# Mutating a nanobody against a Micrococcales head-to-tail stopper

The target is a head-to-tail stopper protein from Micrococcales, or possibly one domain of it, and the binder is a 120-residue nanobody. All structures and binding effects here are computational predictions rather than laboratory measurements.

Target sequence: MSDELADFYVHTVTVETHQGTNGYGADVLEAPHILTPPDTGCFVERKRRLVRDKAGEQVVSETTVYTYRDAEPLFTVDSVVTIDGVASRVLTVAVSDSGGLELPDHIAVYLT

Starting design: QVQLQESGGGLVQPGGSLRLSCAASGSIYSINTMGWYRQTPGNQRELVATIFSDGHINYADSLKGRFTISRENAENTVYLQMNSLKPEDTAIYYCKYAALLDMDNVLPYWGQGTQVTVSS

The two are predicted to dock like this:
């Protein structure tokens, strides 16, 4: 299946995957992973949306990152995503399959 | 519907230059890519260059430095400047316009192709 969305993955983000908290309550983040064209780009959309966080509460997302399905493990809740030097946190991730169309699977990463 | 009008191909000697152009008309979408692919007989189409509607550019690694893509957004026209042409650049060059309606709905459009031949 061709990746027709790949033409739109023109943006660069850096993600520091959240692995949990340590015994002192501090966030544990993995070393930065860069998603960048041409191999691993993403599409950044600046749009306010109501989404549900991990507790089921409605929260406002300011920015959405769309990228390859395979990148999902990088974007755990509370992971830090940096775009143009500005850091945000992952609120939730939605997986989209093609639903019978020949479009490739992707994820939508909703950020603070 | 989007219609693509390609021009600028032809025969050129090695070391020469050509400029391809492609104008998109019809139902133009604000979030789109335009670009060029090329194909030789018996091979898959390969990326040459694309340019996103906000100006982000992507080149095939092997062509970087010799080929330059640009676009005129007011005219929905993309240009490919091809310099220092070599016989291996001989191919049919296809313009592509791809519209992003949403992340589940991409509409690709292809031009008819224009022949570029690099030969002494």
């Amino acid at each position: 299946m061709s990746d027709e969305l790949a033409d739109f993955y023109v943006h660069t983000v850096t993600v520091e995957t959240h692995q949990g908290t340590n015994g002192y309550g501090a966030d544990v983040l993995e070393a930065p992973h860069i998603l960048t064209p041409p191999d691993t780009g993403c599409f950044v959309e600046r749009k306010r949306r109501l989404v549900r966080d991990k507790a089921g509460e409605q929260v406002v997302s300011e920015t959405t990152v769309y990228t390859y399905r395979d990148a999902e493990p990088l974007f755990t809740v509370d992971s830090v995503v940096t775009i143009d030097g500005v850091a945000s946190r992952v609120l939730t991730v939605a997986v989209s399959d093609s639903g019978g169309l020949e479009l490739p699977d992707h994820i939508a990463v909703y950020l603070t | 519907q989007v219609q693509l009008q390609e021009s600028g191909g032809g025969l050129v000697q090695p070391g020469g230059s050509l400029r391809l152009s492609c104008a998109a008309s019809g139902s133009i979408y604000s979030i789109n890519t335009m670009g060029w692919y090329r194909q030789t007989p018996g091979n898959q189409r390969e990326l040459v260059a694309t340019i996103f509607s906000d100006g982000h550019i992507n080149y095939a690694d092997s062509l970087k430095g010799r080929f330059t893509i640009s676009r005129e957004n007011a005219e929905n026209t993309v240009y490919l400047q091809m310099n220092s042409l070599k016989p291996e650049d001989t191919a049919i060059y296809y313009c592509k316009y791809a519209a992003l309606l949403d992340m589940d709905n991409v509409l690709p459009y292809w031009g008819q192709g224009t022949q570029v031949t690099v030969s002494s």

Numbering runs sequentially along each chain. The starting binder sits against a short target helix and neighbouring strands. Binder Ile31, Phe52, Ala98 and Leu100 cover target Phe8 and Phe43 between them, while binder Thr33, Tyr37 and Lys96 meet target Asp7. Binder Asp54 and Asp104 hydrogen-bond to target His11 and Ser96, respectively.

Mutations are always in the binder. Each variant is built from, and compared with, the parent sequence, meaning the best design so far.

## 1. p.Lys96Arg + p.Leu100Tyr

The p.Lys96Arg + p.Leu100Tyr variant shows greatly reduced predicted binding. In the parent's CDR3, Lys96 forms a salt bridge with target Asp7, and Leu100 lies against target Phe8 and Phe43. The variant has no reliable pose, so the bulkier cation and the added phenol cannot be judged separately.

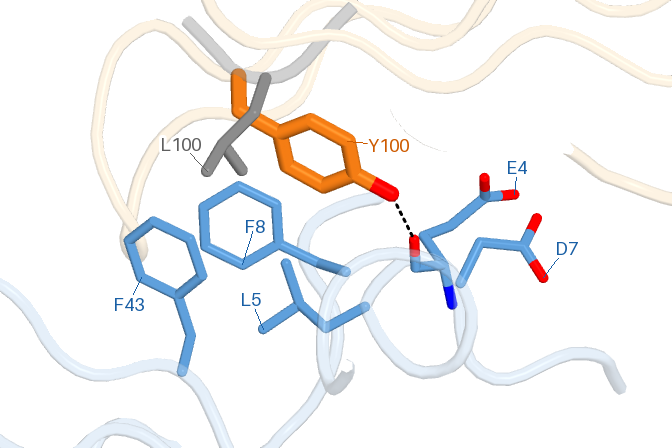
p.Leu100Tyr near target Leu5, Asp7, Phe8 and Phe43, with the old side chain gray, the new one orange and target residues blue. In every panel, a dashed line is a polar contact in that particular model; the description keeps to bonds found in a majority of the models.

## 2. p.Leu100Phe + p.Val106Ile

The p.Leu100Phe + p.Val106Ile variant is expected to lose affinity. In the parent, Val106 rests on target Glu4, Leu5 and Phe8, and Leu100 shares that Phe8. Enlarging both CDR3 side chains might crowd this patch, but the pose is too uncertain to tell.

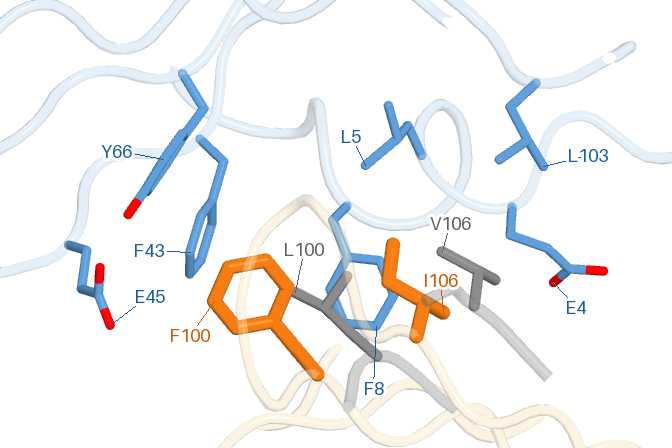
p.Leu100Phe + p.Val106Ile beside target Glu4, Leu5, Phe8, Phe43 and Tyr66.

## 3. p.Phe52Glu + p.Met103Phe

Predicted binding after p.Phe52Glu + p.Met103Phe is reduced. The parent's Phe52, in CDR2, covers target Phe8, Val10 and Phe43, while its Met103, in CDR3, reaches target Leu5, Tyr66 and His106. No dependable pose emerges. Either a charge on a nonpolar patch or a rigid ring replacing a flexible chain could be responsible.

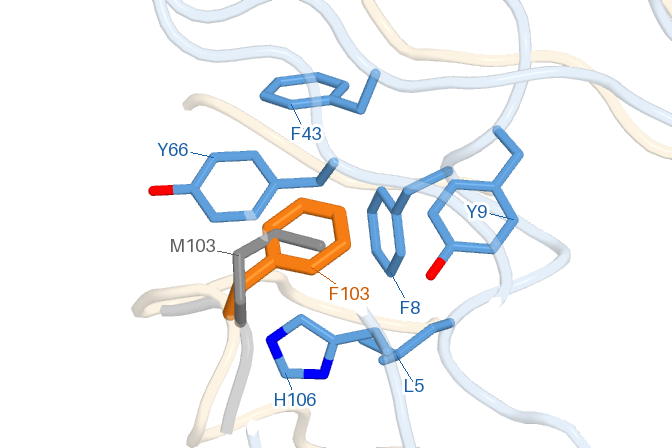
p.Met103Phe near target Leu5, Tyr66 and His106.

## 4. p.His56Tyr

All told, the p.His56Tyr variant is modelled to bind about as well as the parent. The new CDR2 ring keeps histidine's contact with target Val10 and adds target Pro37. However, binder Phe52 leaves target Phe43, binder Val106 leaves target Leu5, and the bond from binder Asp54 to target His11 disappears. Gains and losses may cancel, and the parent stays.

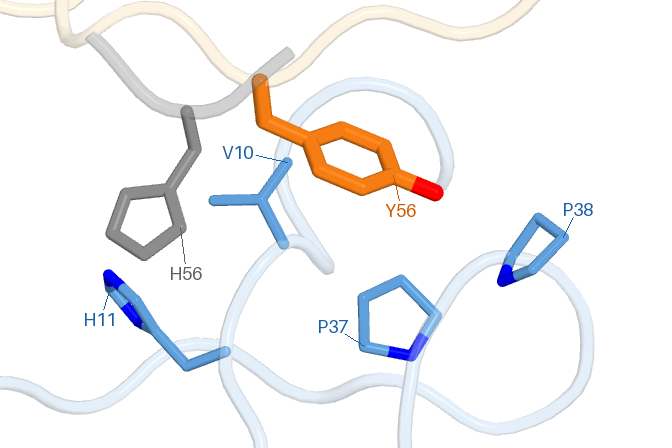
p.His56Tyr beside target Val10, His11, Pro37 and Pro38.

## 5. p.Ile31Leu + p.Lys96Ser

Variant p.Ile31Leu + p.Lys96Ser behaves as a severely compromised binder in the prediction, with no trustworthy pose. The parent's Ile31, in CDR1, touches target Phe43. Serine cannot replace the salt bridge from Lys96 to target Asp7, a plausible cause, although the leucine may also contribute.

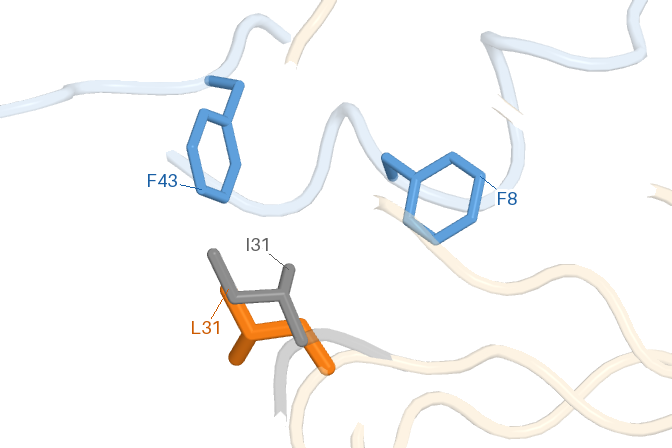
p.Ile31Leu beside target Phe8 and Phe43.

## 6. p.Asn32Pro + p.Phe52Ala

The p.Asn32Pro + p.Phe52Ala variant is predicted to be neither stronger nor weaker than the parent. Its pose differs, however. CDR1 Asn32 only grazes target Phe8, whereas Pro32 lies against target Phe43 and Glu45. Ala52 gives up phenylalanine's hydrophobic contacts and just brushes target His11. The new arrangement may compensate for the missing ring, but the parent is retained.

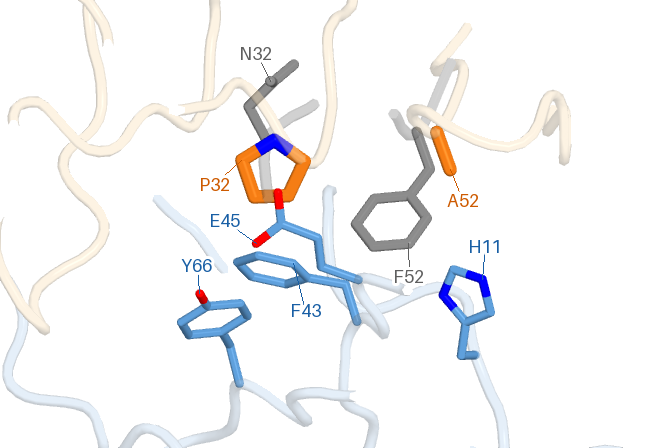
p.Asn32Pro + p.Phe52Ala near target His11, Phe43, Glu45 and Tyr66, with the old binder laid onto the new pose.

## 7. p.Leu100His

The p.Leu100His variant shows sharply reduced computed binding. Leucine's packing against target Phe8 and Phe43 gives way to an uncertain pose. This single mutation suggests that a polar imidazole is a poor partner for those nonpolar rings.

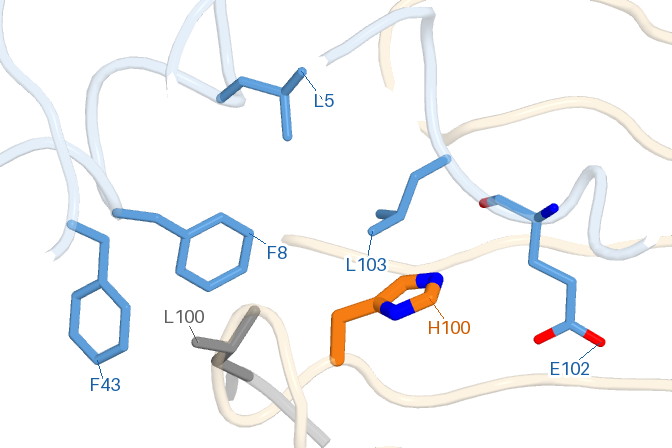
p.Leu100His near target Leu5, Phe8 and Phe43.

## 8. p.Thr33Ile

The p.Thr33Ile variant is expected to keep roughly the parent's affinity. Threonine in CDR1 touches target Asp7, and isoleucine touches both Asp7 and Phe8. The extra nonpolar contact brings no evident benefit, so Thr33 stays.

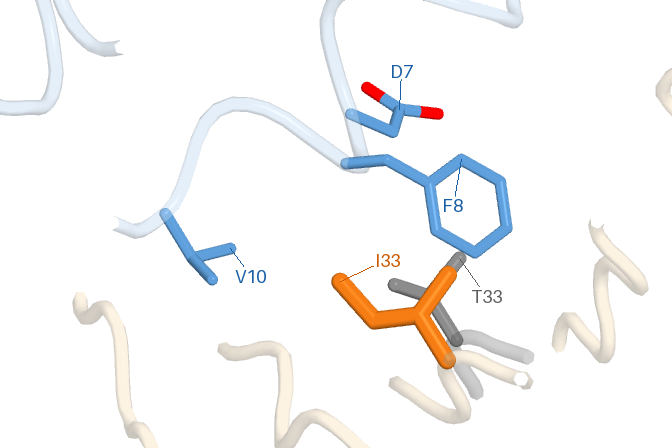
p.Thr33Ile beside target Asp7, Phe8 and Val10.

## 9. p.Ile31Thr + p.Leu100Phe

Predicted binding after p.Ile31Thr + p.Leu100Phe is improved. Thr31 keeps isoleucine's contact with target Phe43 and adds Phe8. Phe100 retains both target rings and extends to target Leu5, Glu45 and Tyr66. Elsewhere, binder Phe52 gains target His11 and binder Met103 gains target Ser96 and Ile107, while binder Thr33 leaves target Asp7.

A broad nonpolar ring plausibly suits this aromatic patch, yet Phe100 also appears in the weaker variant 2. Its effect may depend on its neighbours, and neither mutation earns sole credit. Both enter the parent sequence.

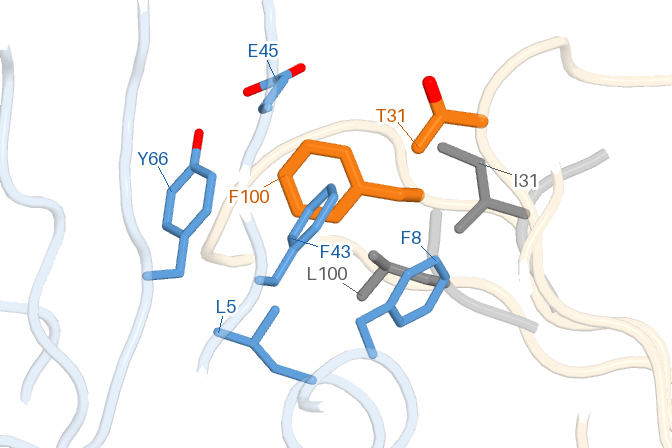
p.Ile31Thr + p.Leu100Phe against target Leu5, Phe8, Phe43, Glu45 and Tyr66.

## 10. p.Phe52Leu

All told, the p.Phe52Leu variant is modelled to bind more strongly. Leucine keeps phenylalanine's contacts with target Phe8, Val10 and Phe43 and drops the one with His11. The contacts alone do not explain the gain, though a smaller hydrophobic side chain may fit more comfortably. Leu52 is carried forward.

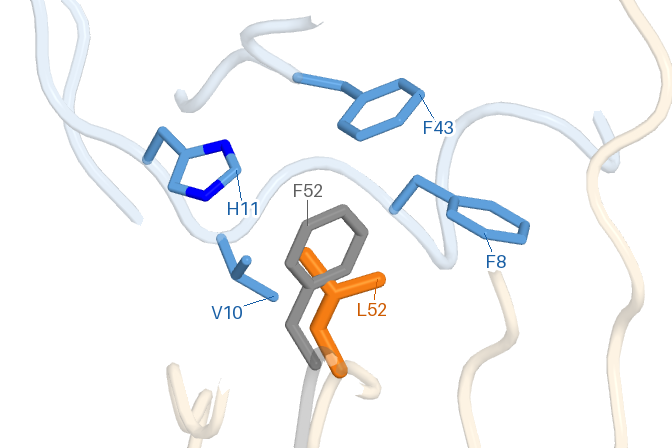
p.Phe52Leu beside target Phe8, Val10, His11 and Phe43.

## 11. p.Asp104Ile

Variant p.Asp104Ile behaves as a compromised binder in the prediction. The CDR3 aspartate hydrogen-bonds to target Ser96, which isoleucine only skims. The likely cost is a lost polar bond with little packing in return.

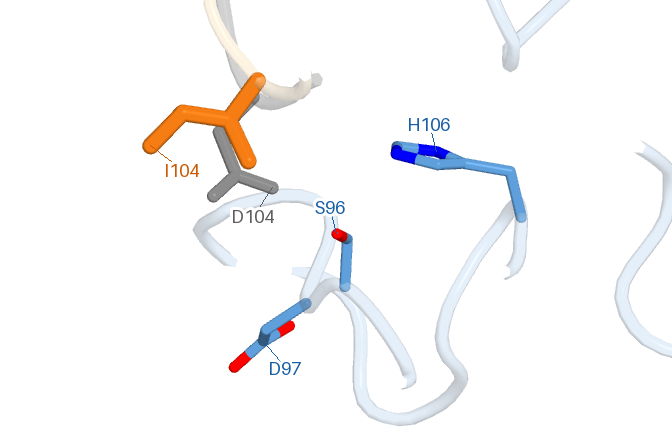
p.Asp104Ile near target Ser96, Asp97 and His106.

## 12. p.Asn32Val + p.Ala99Ile

The p.Asn32Val + p.Ala99Ile variant is predicted to be by far the weaker binder. The parent's Asn32 and Ala99 make only glancing contact with target Phe8, and the variant has no credible pose. Beta-branched side chains might distort CDR1 or CDR3, but the contacts offer no explanation.

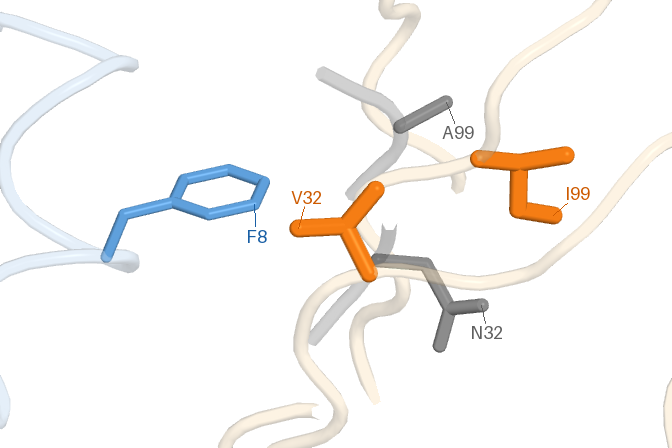
p.Asn32Val + p.Ala99Ile near target Phe8, with the variant laid onto the earlier design's pose.

## 13. p.Asp54Glu

The p.Asp54Glu variant shows greatly reduced predicted binding. Glutamate preserves aspartate's hydrogen bond to target His11, but binder Leu52 loses target Val10. The longer side chain may displace CDR2, although so small a contact change hardly accounts for so large a drop.

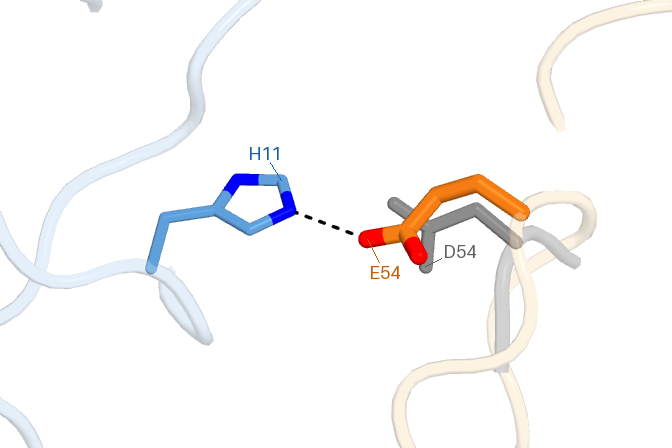
p.Asp54Glu beside target His11.

## 14. p.Asn58Lys

The p.Asn58Lys variant is expected to gain affinity. The CDR2 asparagine touches target Pro38, whereas lysine lies along Pro37 and Pro38 and hydrogen-bonds to the backbone of target Ala6. Binder Thr33 also regains target Asp7. Lysine's reach probably helps, with its hydrocarbon stem covering the prolines and its amine finding a backbone oxygen. Lys58 joins the parent sequence.

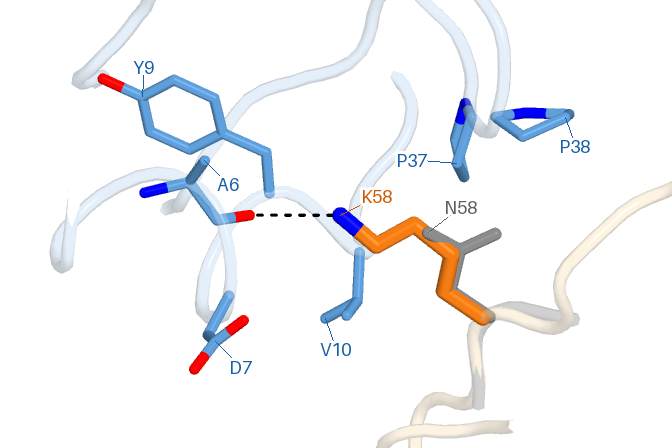
p.Asn58Lys near target Ala6, Asp7, Pro37 and Pro38.

## 15. p.Met103Thr

Predicted binding after p.Met103Thr is reduced. In the current parent, methionine lies against target Tyr66, Ser96, His106, Ile107 and Ala108, whereas threonine makes no persistent contact. It is probably too short, and perhaps too polar, to fill this site.

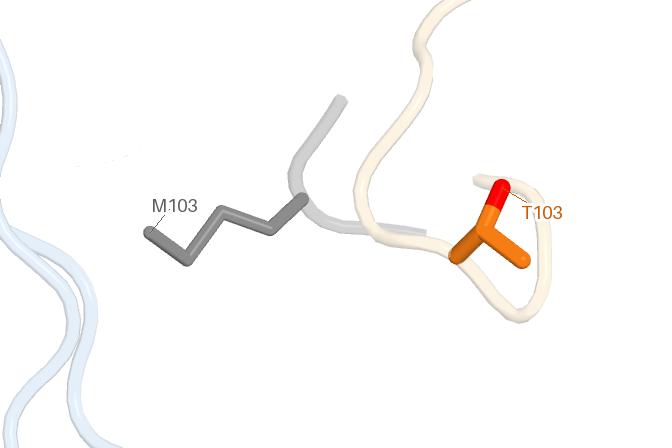
p.Met103Thr with the old binder laid onto the new pose and no target residue close enough to be drawn.

## 16. p.Val106Ile

All told, the p.Val106Ile variant is modelled to bind much as the parent does. Both side chains rest on target Glu4, Leu5 and Phe8, so the extra carbon finds no new partner and Val106 stays. This tolerance suggests that the loss in variant 2 depends on the surrounding sequence.

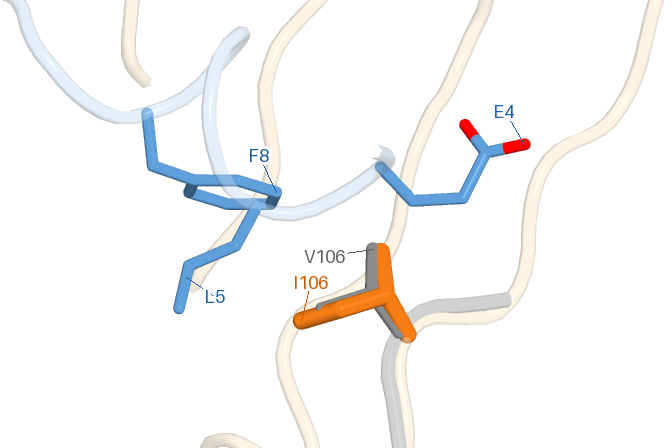
p.Val106Ile against target Glu4, Leu5 and Phe8.

## The resulting design

The best design is variant 14, which carries p.Ile31Thr + p.Phe52Leu + p.Asn58Lys + p.Leu100Phe. It is predicted to bind far better than the starting design, and its interface is modelled with confidence.

Final sequence: QVQLQESGGGLVQPGGSLRLSCAASGSIYSTNTMGWYRQTPGNQRELVATILSDGHIKYADSLKGRFTISRENAENTVYLQMNSLKPEDTAIYYCKYAAFLDMDNVLPYWGQGTQVTVSS

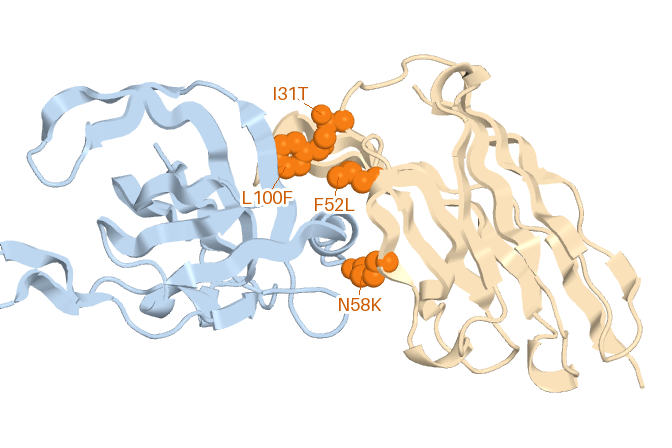
The whole final complex, with the target pale blue, the binder pale orange and side chains that differ from the start as orange spheres.

## What this target wants

The predictions favor nonpolar cover for target Phe8 and Phe43, supplied by binder Leu52 and by Phe100 in combination with Thr31. They favor long, flexible Met103 against the target strands around Tyr66 and His106, and either valine or isoleucine at binder position 106 against the helix.

Among polar contacts, they favor the short binder Asp54 at target His11, binder Asp104 at target Ser96, and the long binder Lys58 reaching the target Ala6 backbone. Binder Tyr37 bonds to target Asp7, and binder Lys96 forms salt bridges with target Glu4 and Asp7. Keeping that lysine looks prudent, although it is only ever mutated alongside another residue.

The predictions disfavor binder His100, Glu54, Thr103 and Ile104, as well as Val32 paired with Ile99. Larger side chains at binder positions 33, 56 and 106 bring no clear gain on their own. Binder Asp61 remains near the like-charged target Asp39, a possible repulsion that no variant tests.